Q: The target is Lmo1110 protein, and the binder is a nanobody, a single antibody domain that binds mainly through three loops, CDR1 to CDR3.
Target sequence: MSGLTAELYELGFNCGIELEIYIQDTGIYTSLIIEGFRKGVDEPYQYDFYKQTFYPHYPNKVTVYGEHLRPSQLIERVERYFINRKKYMSERRNNT
Starting nanobody sequence: QVQLVESGGGLAQAGGSLRLSCAASGRTSSLFAVAWFRQPPGKEREFVAAGRWNGASTYYADSVKGRFTISRDNAKNTVYLQMNSLKPEDTAVYYCAASGLSRRSTSGEYDYWGQGTQVTVSS

Co-folded model of the target and the binder:
């Protein structure tokens, strides 16, 4: 277990593969995905952060929120995502 | 990478039941969705059922609603298609398919396919 895994758990992500796959199911069709990659065993992991949407006939729809992020950049981007989403959801409720 | 292997096909009588299995191996934690397709003799491959890998939602073709159920056993990384009230029209090669997590996919198609298992329903 890594410090990154613990931080992402606190942000609502489950670990699929340590340092490589973290998933938060956000709805019956949607998940937030954090995917780690490194170019070689000596290289640090970099992370992509995106939303993937399930469609029965077209399973791959992706909205990318960040690419090639280092762990600290990843955490900052994920936190920003949730702050912005909370603002958006609050504004929609107030405008109805 | 992920590999899919179907099993459980065979001969059934109309009104009977069969349970198909699809064993997934490899990076199965990278799977996002799973589906069953079938190809009847002389016809194009058609959609049967699909679901989220996590089980959150399922969808069925109208021709199989209420008769077929897709499910997954988390411990075995195995997807099932329970087929009840079988009809001769259900005769086909059944394929398991899956899609993975994708940071750049725009294909709208399933990434991984099994080799298929034959189901034959006699009247």
């Amino acid at each position: 277990m890594s410090g990154l895994t613990a931080e992402l758990y606190e942000l609502g992500f489950n670990c699929g593969i340590e340092l490589e796959i973290y998933i938060q199911d956000t709805g019956i069709y949607t998940s937030l995905i954090i995917e780690g990659f490194r170019k070689g065993v000596d290289e640090p992991y970099q992370y992509d952060f995106y939303k993937q949407t399930f469609y029965p006939h077209y399973p791959n729809k992706v909205t990318v929120y960040g690419e090639h992020l280092r762990p600290s950049q990843l955490i900052e981007r994920v936190e920003r995502y949730f702050i912005n989403r909370k603002k958006y959801m609050s504004e929609r409720r107030n405008n109805t | 990478q992920v590999q899919l292997v179907e099993s459980g096909g065979g001969l059934a009588q109309a009104g009977g039941s069969l349970r198909l299995s699809c064993a997934a191996s490899g990076r199965t934690s990278s799977l996002f969705a799973v589906a069953w397709f079938r190809q009847p003799p002389g016809k194009e491959r058609e959609f049967v059922a699909a679901g989220r890998w996590n089980g959150a939602s399922t969808y069925y073709a109208d021709s199989v609603k209420g008769r077929f159920t897709i499910s997954r056993d988390n411990a075995k990384n195995t997807v099932y298609l329970q087929m009840n009230s079988l009809k001769p029209e259900d005769t086909a090669v059944y394929y398991c398919a899956a899609s993975g997590l994708s940071r750049r996919s725009t294909s709208g198609e399933y990434d991984y396919w099994g080799q298929g298992t034959q189901v034959t329903v006699s009247s």
Residues are numbered straight along each chain. All structures and effects on binding here are computed estimates, and none has been tested by experiment. The first change is p.Arg52Lys, in CDR2 of the nanobody. How does it fare?

A: This mutant is expected to reduce affinity strongly, so the starting design remains the running best. Arg52 makes a salt bridge with the target's Asp25, hydrogen-bonds to Ser31 and packs against Phe54. Lys52 keeps the first two and adds contacts with Gly27, Tyr29 and Thr30, but it loses Phe54. The binder's Asn54 also loses its hydrogen bond to Asp25, and its Ala56 and Tyr110 lose their packing on Ile28 and Pro59. Keeping the positive charge is evidently not enough; the lost packing on Phe54 may be part of the reason.

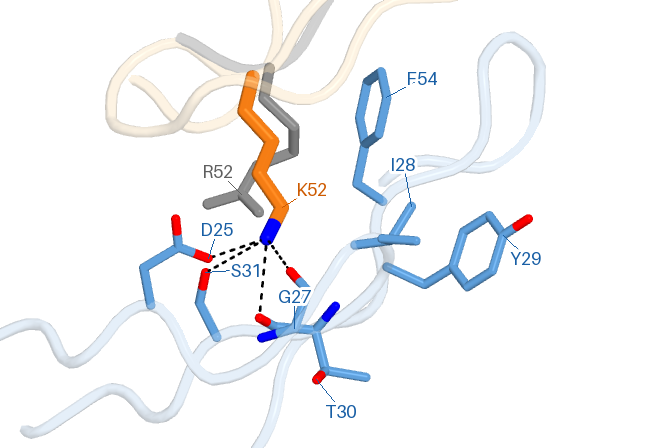
Close-up of p.Arg52Lys, with the old side chain in gray, the new one in orange and the target's residues, including Asp25, Ser31 and Phe54, in blue. Only one of the repeated predictions is pictured each time, with dashes for its possible hydrogen bonds; the description keeps to bonds found in a majority of the models.

Q: Next come two changes together: p.Leu31Ile in CDR1 and p.Glu109Thr near the end of CDR3. What do they do?

A: Together they are predicted to be beneficial, and the double mutant becomes the running best. The contacts say little about why. Residue 31 has no steady contact with the target as either leucine or isoleucine. At 109, a hydrogen bond from the binder's backbone to the target's Asn60 disappears, and Thr109 only grazes Pro59 and Asn60. Elsewhere, the binder's Arg27 now packs on Ile17. The gain belongs to the pair, since neither change is tried alone here.

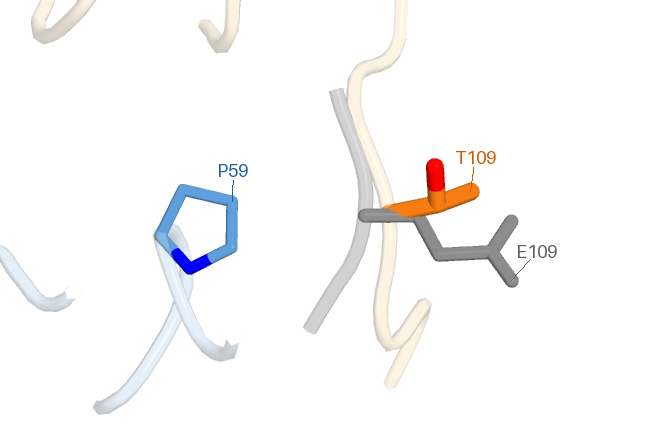
Close-up of p.Glu109Thr, with the target's Pro59.

Q: Now p.Leu101Ser with p.Asp111Phe, both in CDR3. Does that pair help?

A: It ranks far worse, and neither change is kept. In the running best, Leu101 sits against the target's Ile21, Ile23 and Ile33, while Asp111 makes only slight contact with Asn60. The model gives no reliable placement for the mutant, so its new contacts can't be read. A small, polar serine would be expected to fill a greasy isoleucine patch poorly, but the phenylalanine at 111 could also be at fault.

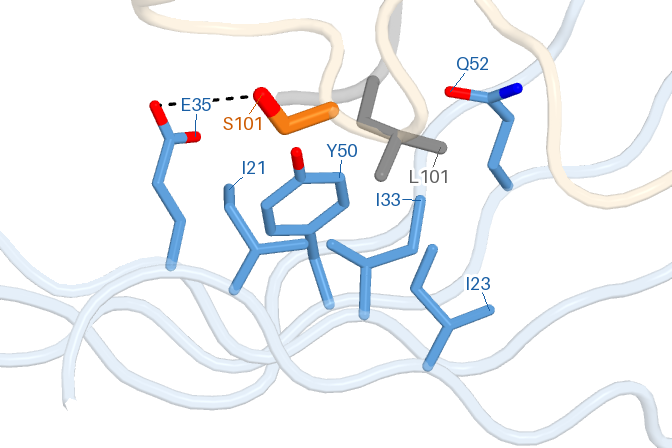
Close-up of p.Leu101Ser, with the target's Ile21, Ile23 and Ile33 among the residues drawn.

Q: What about p.Ser99Glu, at the start of CDR3?

A: This one is predicted to be helpful, and Glu99 joins the running best. Ser99 packs on the target's Pro59 and hydrogen-bonds to Asn60. Glu99 gives those up for a hydrogen bond to Gln52 and a salt bridge with Lys61, and the binder's Ser57 gains packing on Phe54. Because this is a single change, the improvement can be assigned to it. A negative charge near a target lysine is a plausible reason.

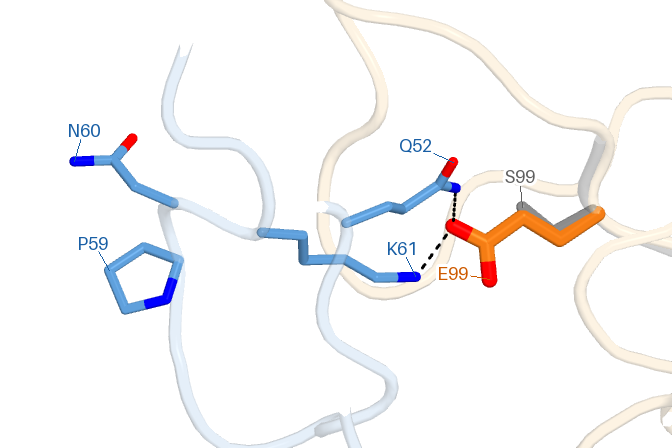
Close-up of p.Ser99Glu, with the target's Gln52, Pro59, Asn60 and Lys61.

Q: The next mutant pairs p.Tyr59Phe in CDR2 with p.Leu101Pro in CDR3. How does it rank?

A: Far worse than the running best, which stays unchanged. Phe59 still packs on Pro56 and adds Tyr29 and Phe54. Pro101 keeps Ile21 and Ile33 but loses Ile23. The binder's Phe47 and Tyr110 pick up contacts around Pro56 and His57, yet Ser29 loses its hydrogen bond to the backbone of Gly16, Ser57 its packing on Phe54, and Glu99 its salt bridge with Lys61. Proline's smaller side chain may fill the isoleucine patch less well, though the pair doesn't show which change does the damage.

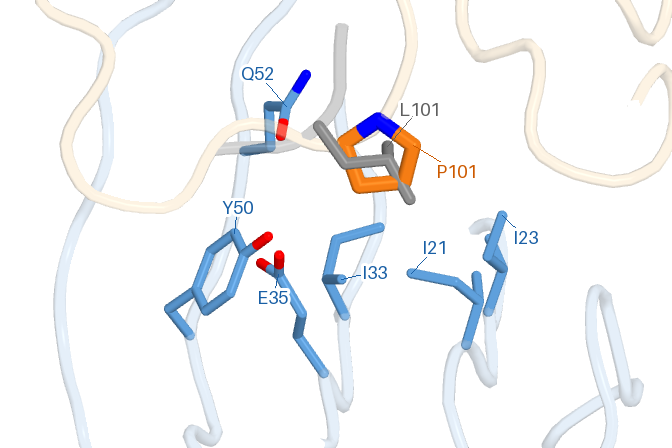
Close-up of p.Leu101Pro, with the target's Ile21, Ile23 and Ile33 among the residues drawn.

Q: Turning to CDR1, what happens with p.Phe32Arg?

A: The change is expected to reduce affinity by a wide margin, so Phe32 stays. Phe32 packs on the target's Gln52, Thr53 and Phe54. Arg32 leaves all three, turning instead to Ile23, Asp25 and Ser31, with a new salt bridge to Asp25. The binder's Ala50 and Ser57 also lose their packing on Phe54, and Glu99 loses Lys61. The new salt bridge apparently doesn't repay the lost aromatic packing, perhaps because Arg52 already pairs with Asp25.

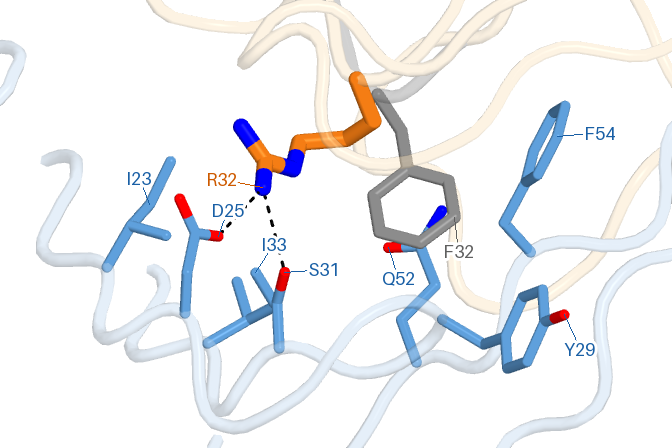
Close-up of p.Phe32Arg, with the target's Asp25, Ser31, Gln52 and Phe54 among the residues drawn.

Q: And p.Phe32Val, combined with p.Ser105Asp in CDR3?

A: That pair is predicted to be strongly deleterious, and the running best holds. Phe32 has its packing on Gln52, Thr53 and Phe54 to lose, whereas Ser105 only brushes Gln52, Lys61 and Val62. The mutant's pose is too uncertain to read. Valine is smaller than phenylalanine and not aromatic, which may leave that surface poorly covered, but the aspartate's share is unknown.

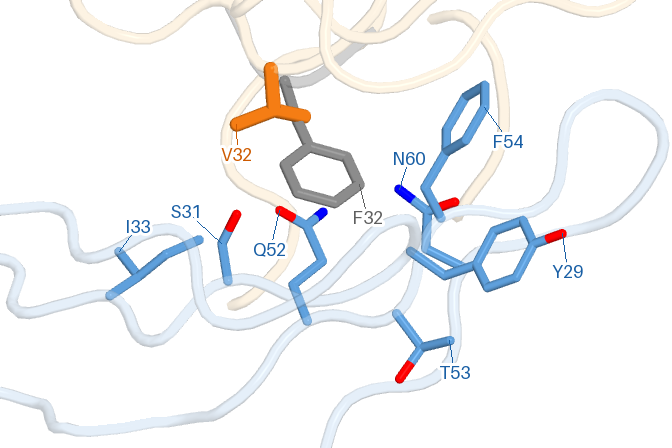
Close-up of p.Phe32Val, with the target's Gln52, Thr53 and Phe54 among the residues drawn.

Q: If position 32 stays aromatic but grows larger, as in p.Phe32Trp, what is the result?

A: This mutant also ranks far worse, and Phe32 is retained. The model again fails to settle on a dependable pose, so there are no new contacts to compare with the old packing on Gln52, Thr53 and Phe54. Since tryptophan is aromatic too, aromatic character alone can't be the whole requirement. Its greater bulk may not fit here.

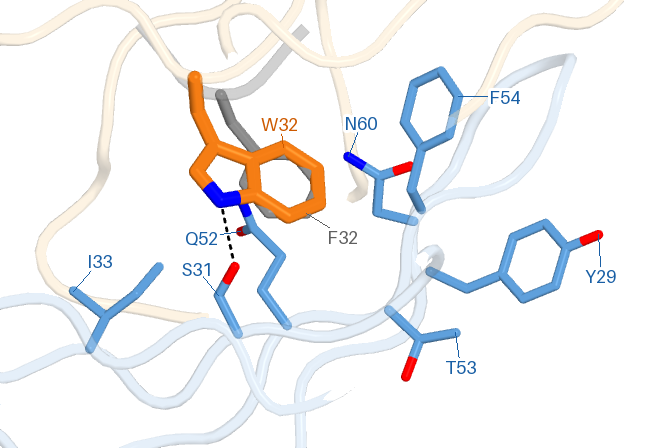
Close-up of p.Phe32Trp, with the target's Gln52, Thr53 and Phe54 among the residues drawn.

Q: Next are p.Arg27Tyr in CDR1 and p.Arg103Lys in CDR3, made together. What is their effect?

A: The pair is predicted to be harmful, plainly though not drastically, and both arginines stay. Tyr27 replaces a salt bridge to the target's Glu20 with a hydrogen bond, while still packing on Ile17 and adding Ile21. Lys103 retains every listed contact of Arg103: packing on Asp48 and Tyr50, and salt bridges with Asp48 and Glu67. Glu99 also exchanges its Lys61 salt bridge for a hydrogen bond to Asn60. Losing the charge at 27 is a possible cause, but the two changes aren't separated.

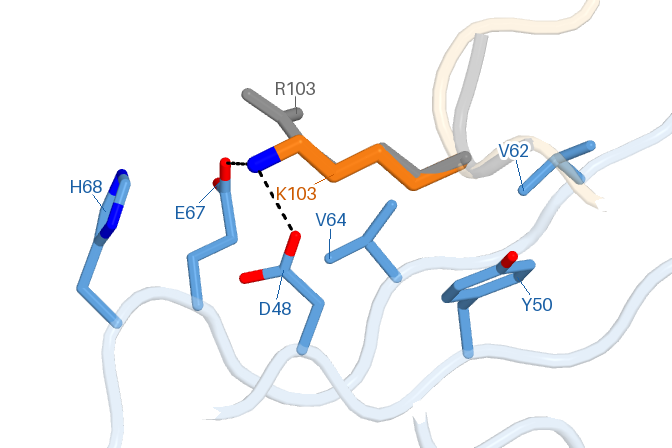
Close-up of p.Arg103Lys, with the target's Asp48, Tyr50 and Glu67 among the residues drawn.

Q: What does p.Leu101Asp do on its own?

A: It is expected to reduce affinity greatly, leaving Leu101 in the running best. Leucine packs on Ile21, Ile23 and Ile33; with aspartate, the model finds no trustworthy pose. Here the change stands alone, so the loss is its own. Placing a negative charge against three isoleucines is a likely reason.

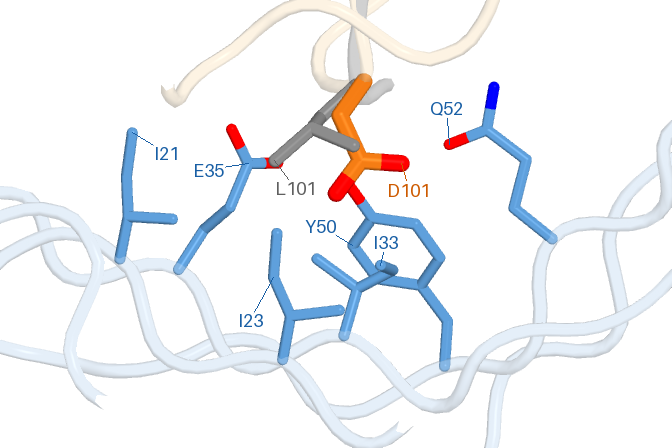
Close-up of p.Leu101Asp, laid onto the earlier design's pose, with the target's Ile21, Ile23 and Ile33 among the residues drawn.

Q: Suppose p.Phe32Val is paired with p.Ser105Arg instead. Where does that land?

A: Far below the running best in the predicted ranking, so neither change is adopted. As with the aspartate pairing, no reliable pose emerges. Valine at 32 is common to both mutants, while residue 105 carries opposite charges. That makes the loss of Phe32 a reasonable suspect, but not a proven one, because valine is never tried alone.

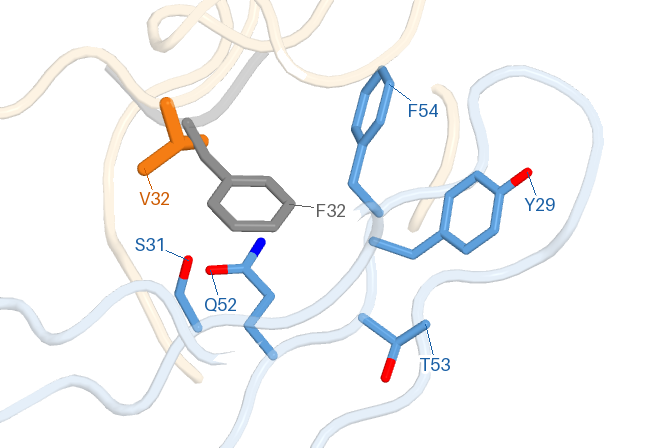
Close-up of p.Phe32Val, with the target's Gln52, Thr53 and Phe54 among the residues drawn.

Q: Now p.Leu101Ile and p.Thr106Ile, both in CDR3. Better or worse?

A: This mutant ranks better and becomes the running best with both changes. Ile101 still packs on the target's Ile23 and Ile33, though no longer on Ile21. Ile106 packs on Pro59, where Thr106 made only fleeting contact. The binder's Phe47 gains Pro56, Ser107 gains Tyr55, and the backbone of Arg103 hydrogen-bonds to Tyr50, while Glu99 loses its salt bridge with Lys61. Extra nonpolar packing on Pro59 may contribute, but the credit is shared.

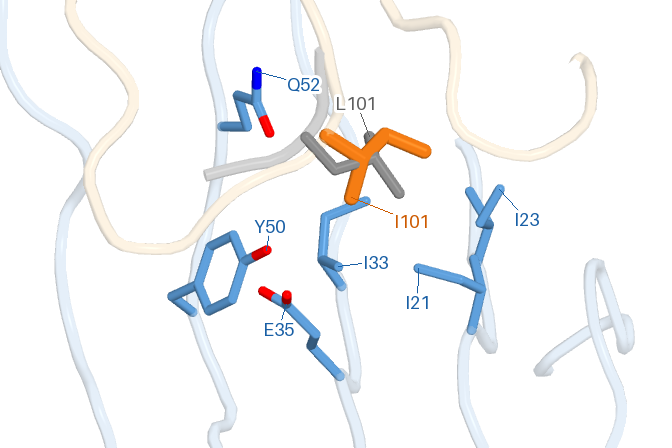
Close-up of p.Leu101Ile, with the target's Ile21, Ile23 and Ile33 among the residues drawn.

Q: In CDR2, what do p.Ser57Asn and p.Tyr59His do together?

A: They are predicted to be very harmful, and both original residues stay. Ser57 hydrogen-bonds to the backbone of Ile28 and packs on Ile28, Tyr29 and Phe54. Asn57 keeps the packing but moves its hydrogen bond to the backbone of Phe54. His59 keeps Pro56 and loses His57. Farther off, Ala50, Ser105 and Ile106 lose contacts with Phe54, Gln52 and Pro59. The lost Ile28 hydrogen bond may matter, but this pair can't settle it.

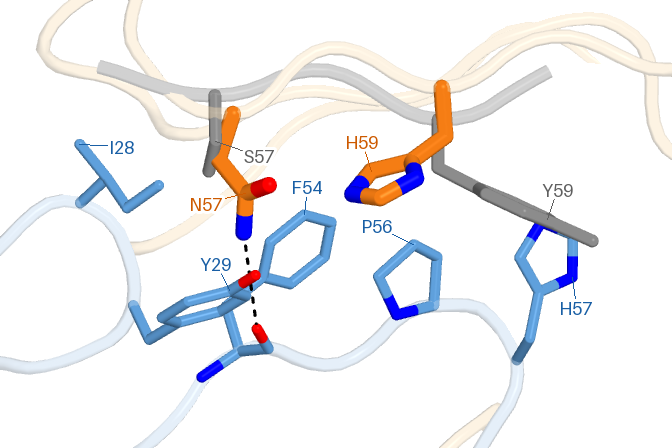
Close-up of p.Ser57Asn and p.Tyr59His, with the target's Ile28, Tyr29, Phe54, Pro56 and His57.

Q: What if glutamate returns to position 109, as p.Thr109Glu?

A: The mutant ranks far worse, so Thr109 stays. Neither residue has a steady contact with the target in this background, so direct contacts don't explain the drop. Arg103 gains packing on Glu67, but Ser105 loses its hydrogen bond to Gln52, Ile106 its packing on Pro59 and Ser107 its packing on Tyr55. The change may act indirectly, through the rest of CDR3.

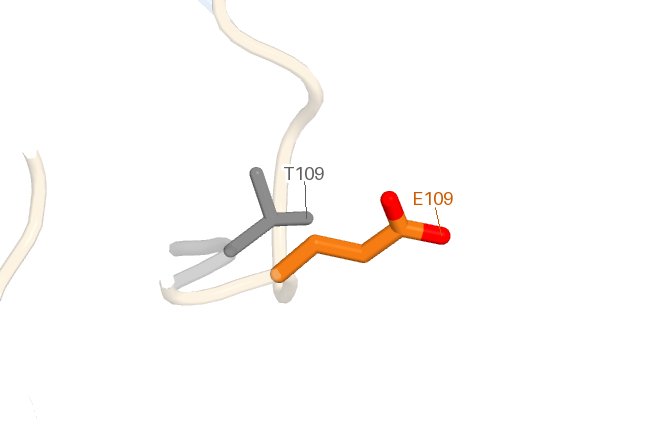
Close-up of p.Thr109Glu, where no target residue is near enough to be drawn.

Q: How about p.Ile101Tyr with p.Ser107Leu, again in CDR3?

A: Together they are expected to reduce affinity severely, and the running best is unchanged. Tyr101 still packs on Ile23 and Ile33. Ser107, however, packs on the target's Tyr55 and Asn60 and hydrogen-bonds to the backbone of Tyr58 and Asn60; Leu107 replaces all of this with packing on Pro59. Leucine's side chain can't hydrogen-bond, a likely part of the loss, though tyrosine's bulk at 101 could also contribute.

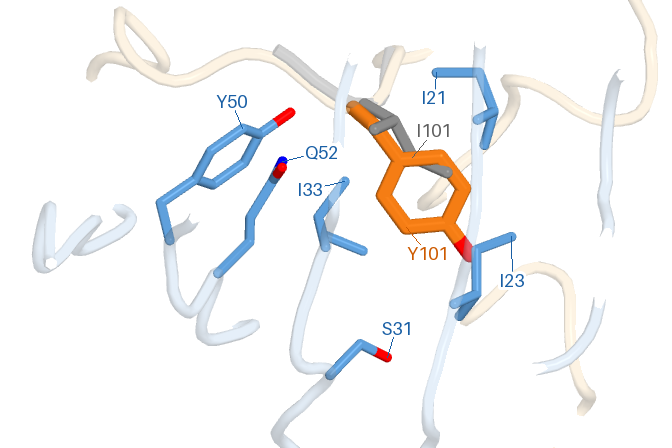
Close-up of p.Ile101Tyr, with the target's Ile21, Ile23 and Ile33 among the residues drawn.

Q: And p.Ser57His, by itself?

A: It is predicted to be strongly deleterious, so Ser57 remains. His57 still packs on Ile28, Tyr29 and Phe54 but loses the hydrogen bond to the backbone of Ile28. Tyr59 gains Phe54, while Phe47, Ile106 and Ser107 lose packing on Pro56, Pro59 and Tyr55. The missing hydrogen bond and the larger side chain are both plausible reasons.

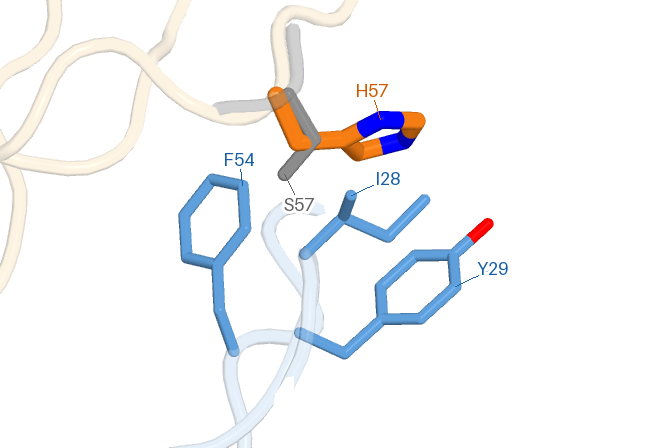
Close-up of p.Ser57His, with the target's Ile28, Tyr29 and Phe54.

Q: Which design stands as the overall best, and how does it compare with the start?

A: It is the mutant carrying p.Leu31Ile, p.Ser99Glu, p.Leu101Ile, p.Thr106Ile and p.Glu109Thr, and it is predicted to rank far better than the start.
Final nanobody sequence: QVQLVESGGGLAQAGGSLRLSCAASGRTSSIFAVAWFRQPPGKEREFVAAGRWNGASTYYADSVKGRFTISRDNAKNTVYLQMNSLKPEDTAVYYCAAEGISRRSISGTYDYWGQGTQVTVSS

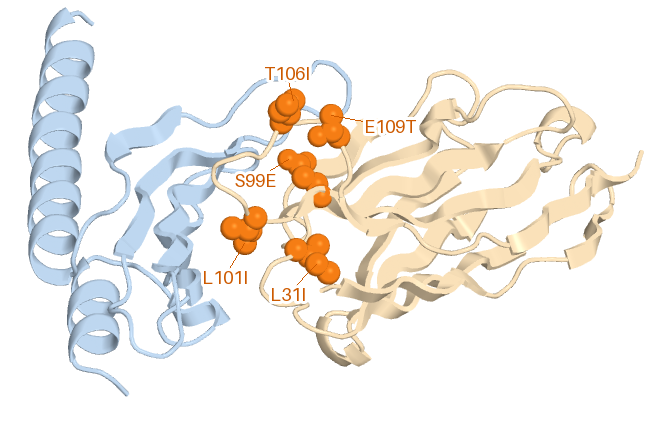
The whole final complex, with the target in pale blue, the nanobody in pale orange and the side chains that differ from the start as orange spheres.

Q: So what does this target want from a binder?

A: The predictions favor a nonpolar, branched side chain at 101, against the target's Ile23 and Ile33. Leucine and isoleucine serve there, and aspartate alone is strongly disfavored. Serine, proline and tyrosine also rank far worse, but only alongside other changes.

They favor phenylalanine at 32, over Gln52, Thr53 and Phe54. Arginine and tryptophan each fail alone in the predictions, and valine does so in two pairs. At 52, arginine is preferred to lysine, so matching the charge facing Asp25 isn't sufficient. At 57, a small serine that hydrogen-bonds to the backbone of Ile28 is favored over histidine; asparagine is tested only in a pair.

Glutamate suits 99, where its hydrogen bond to Gln52 outlasts the Lys61 salt bridge. Yet glutamate is disfavored at 109, where threonine ranks better, so negative charge is not welcome everywhere along CDR3. Isoleucine at 106 and serine at 107 look useful, but neither is isolated. The same doubt covers Arg27 and Arg103, which face acidic target residues, and Tyr59 beside Pro56.

The broad advice is to keep nonpolar groups on the isoleucine patch, preserve the packing around Phe54, and avoid judging a change by one new salt bridge when it costs established contacts.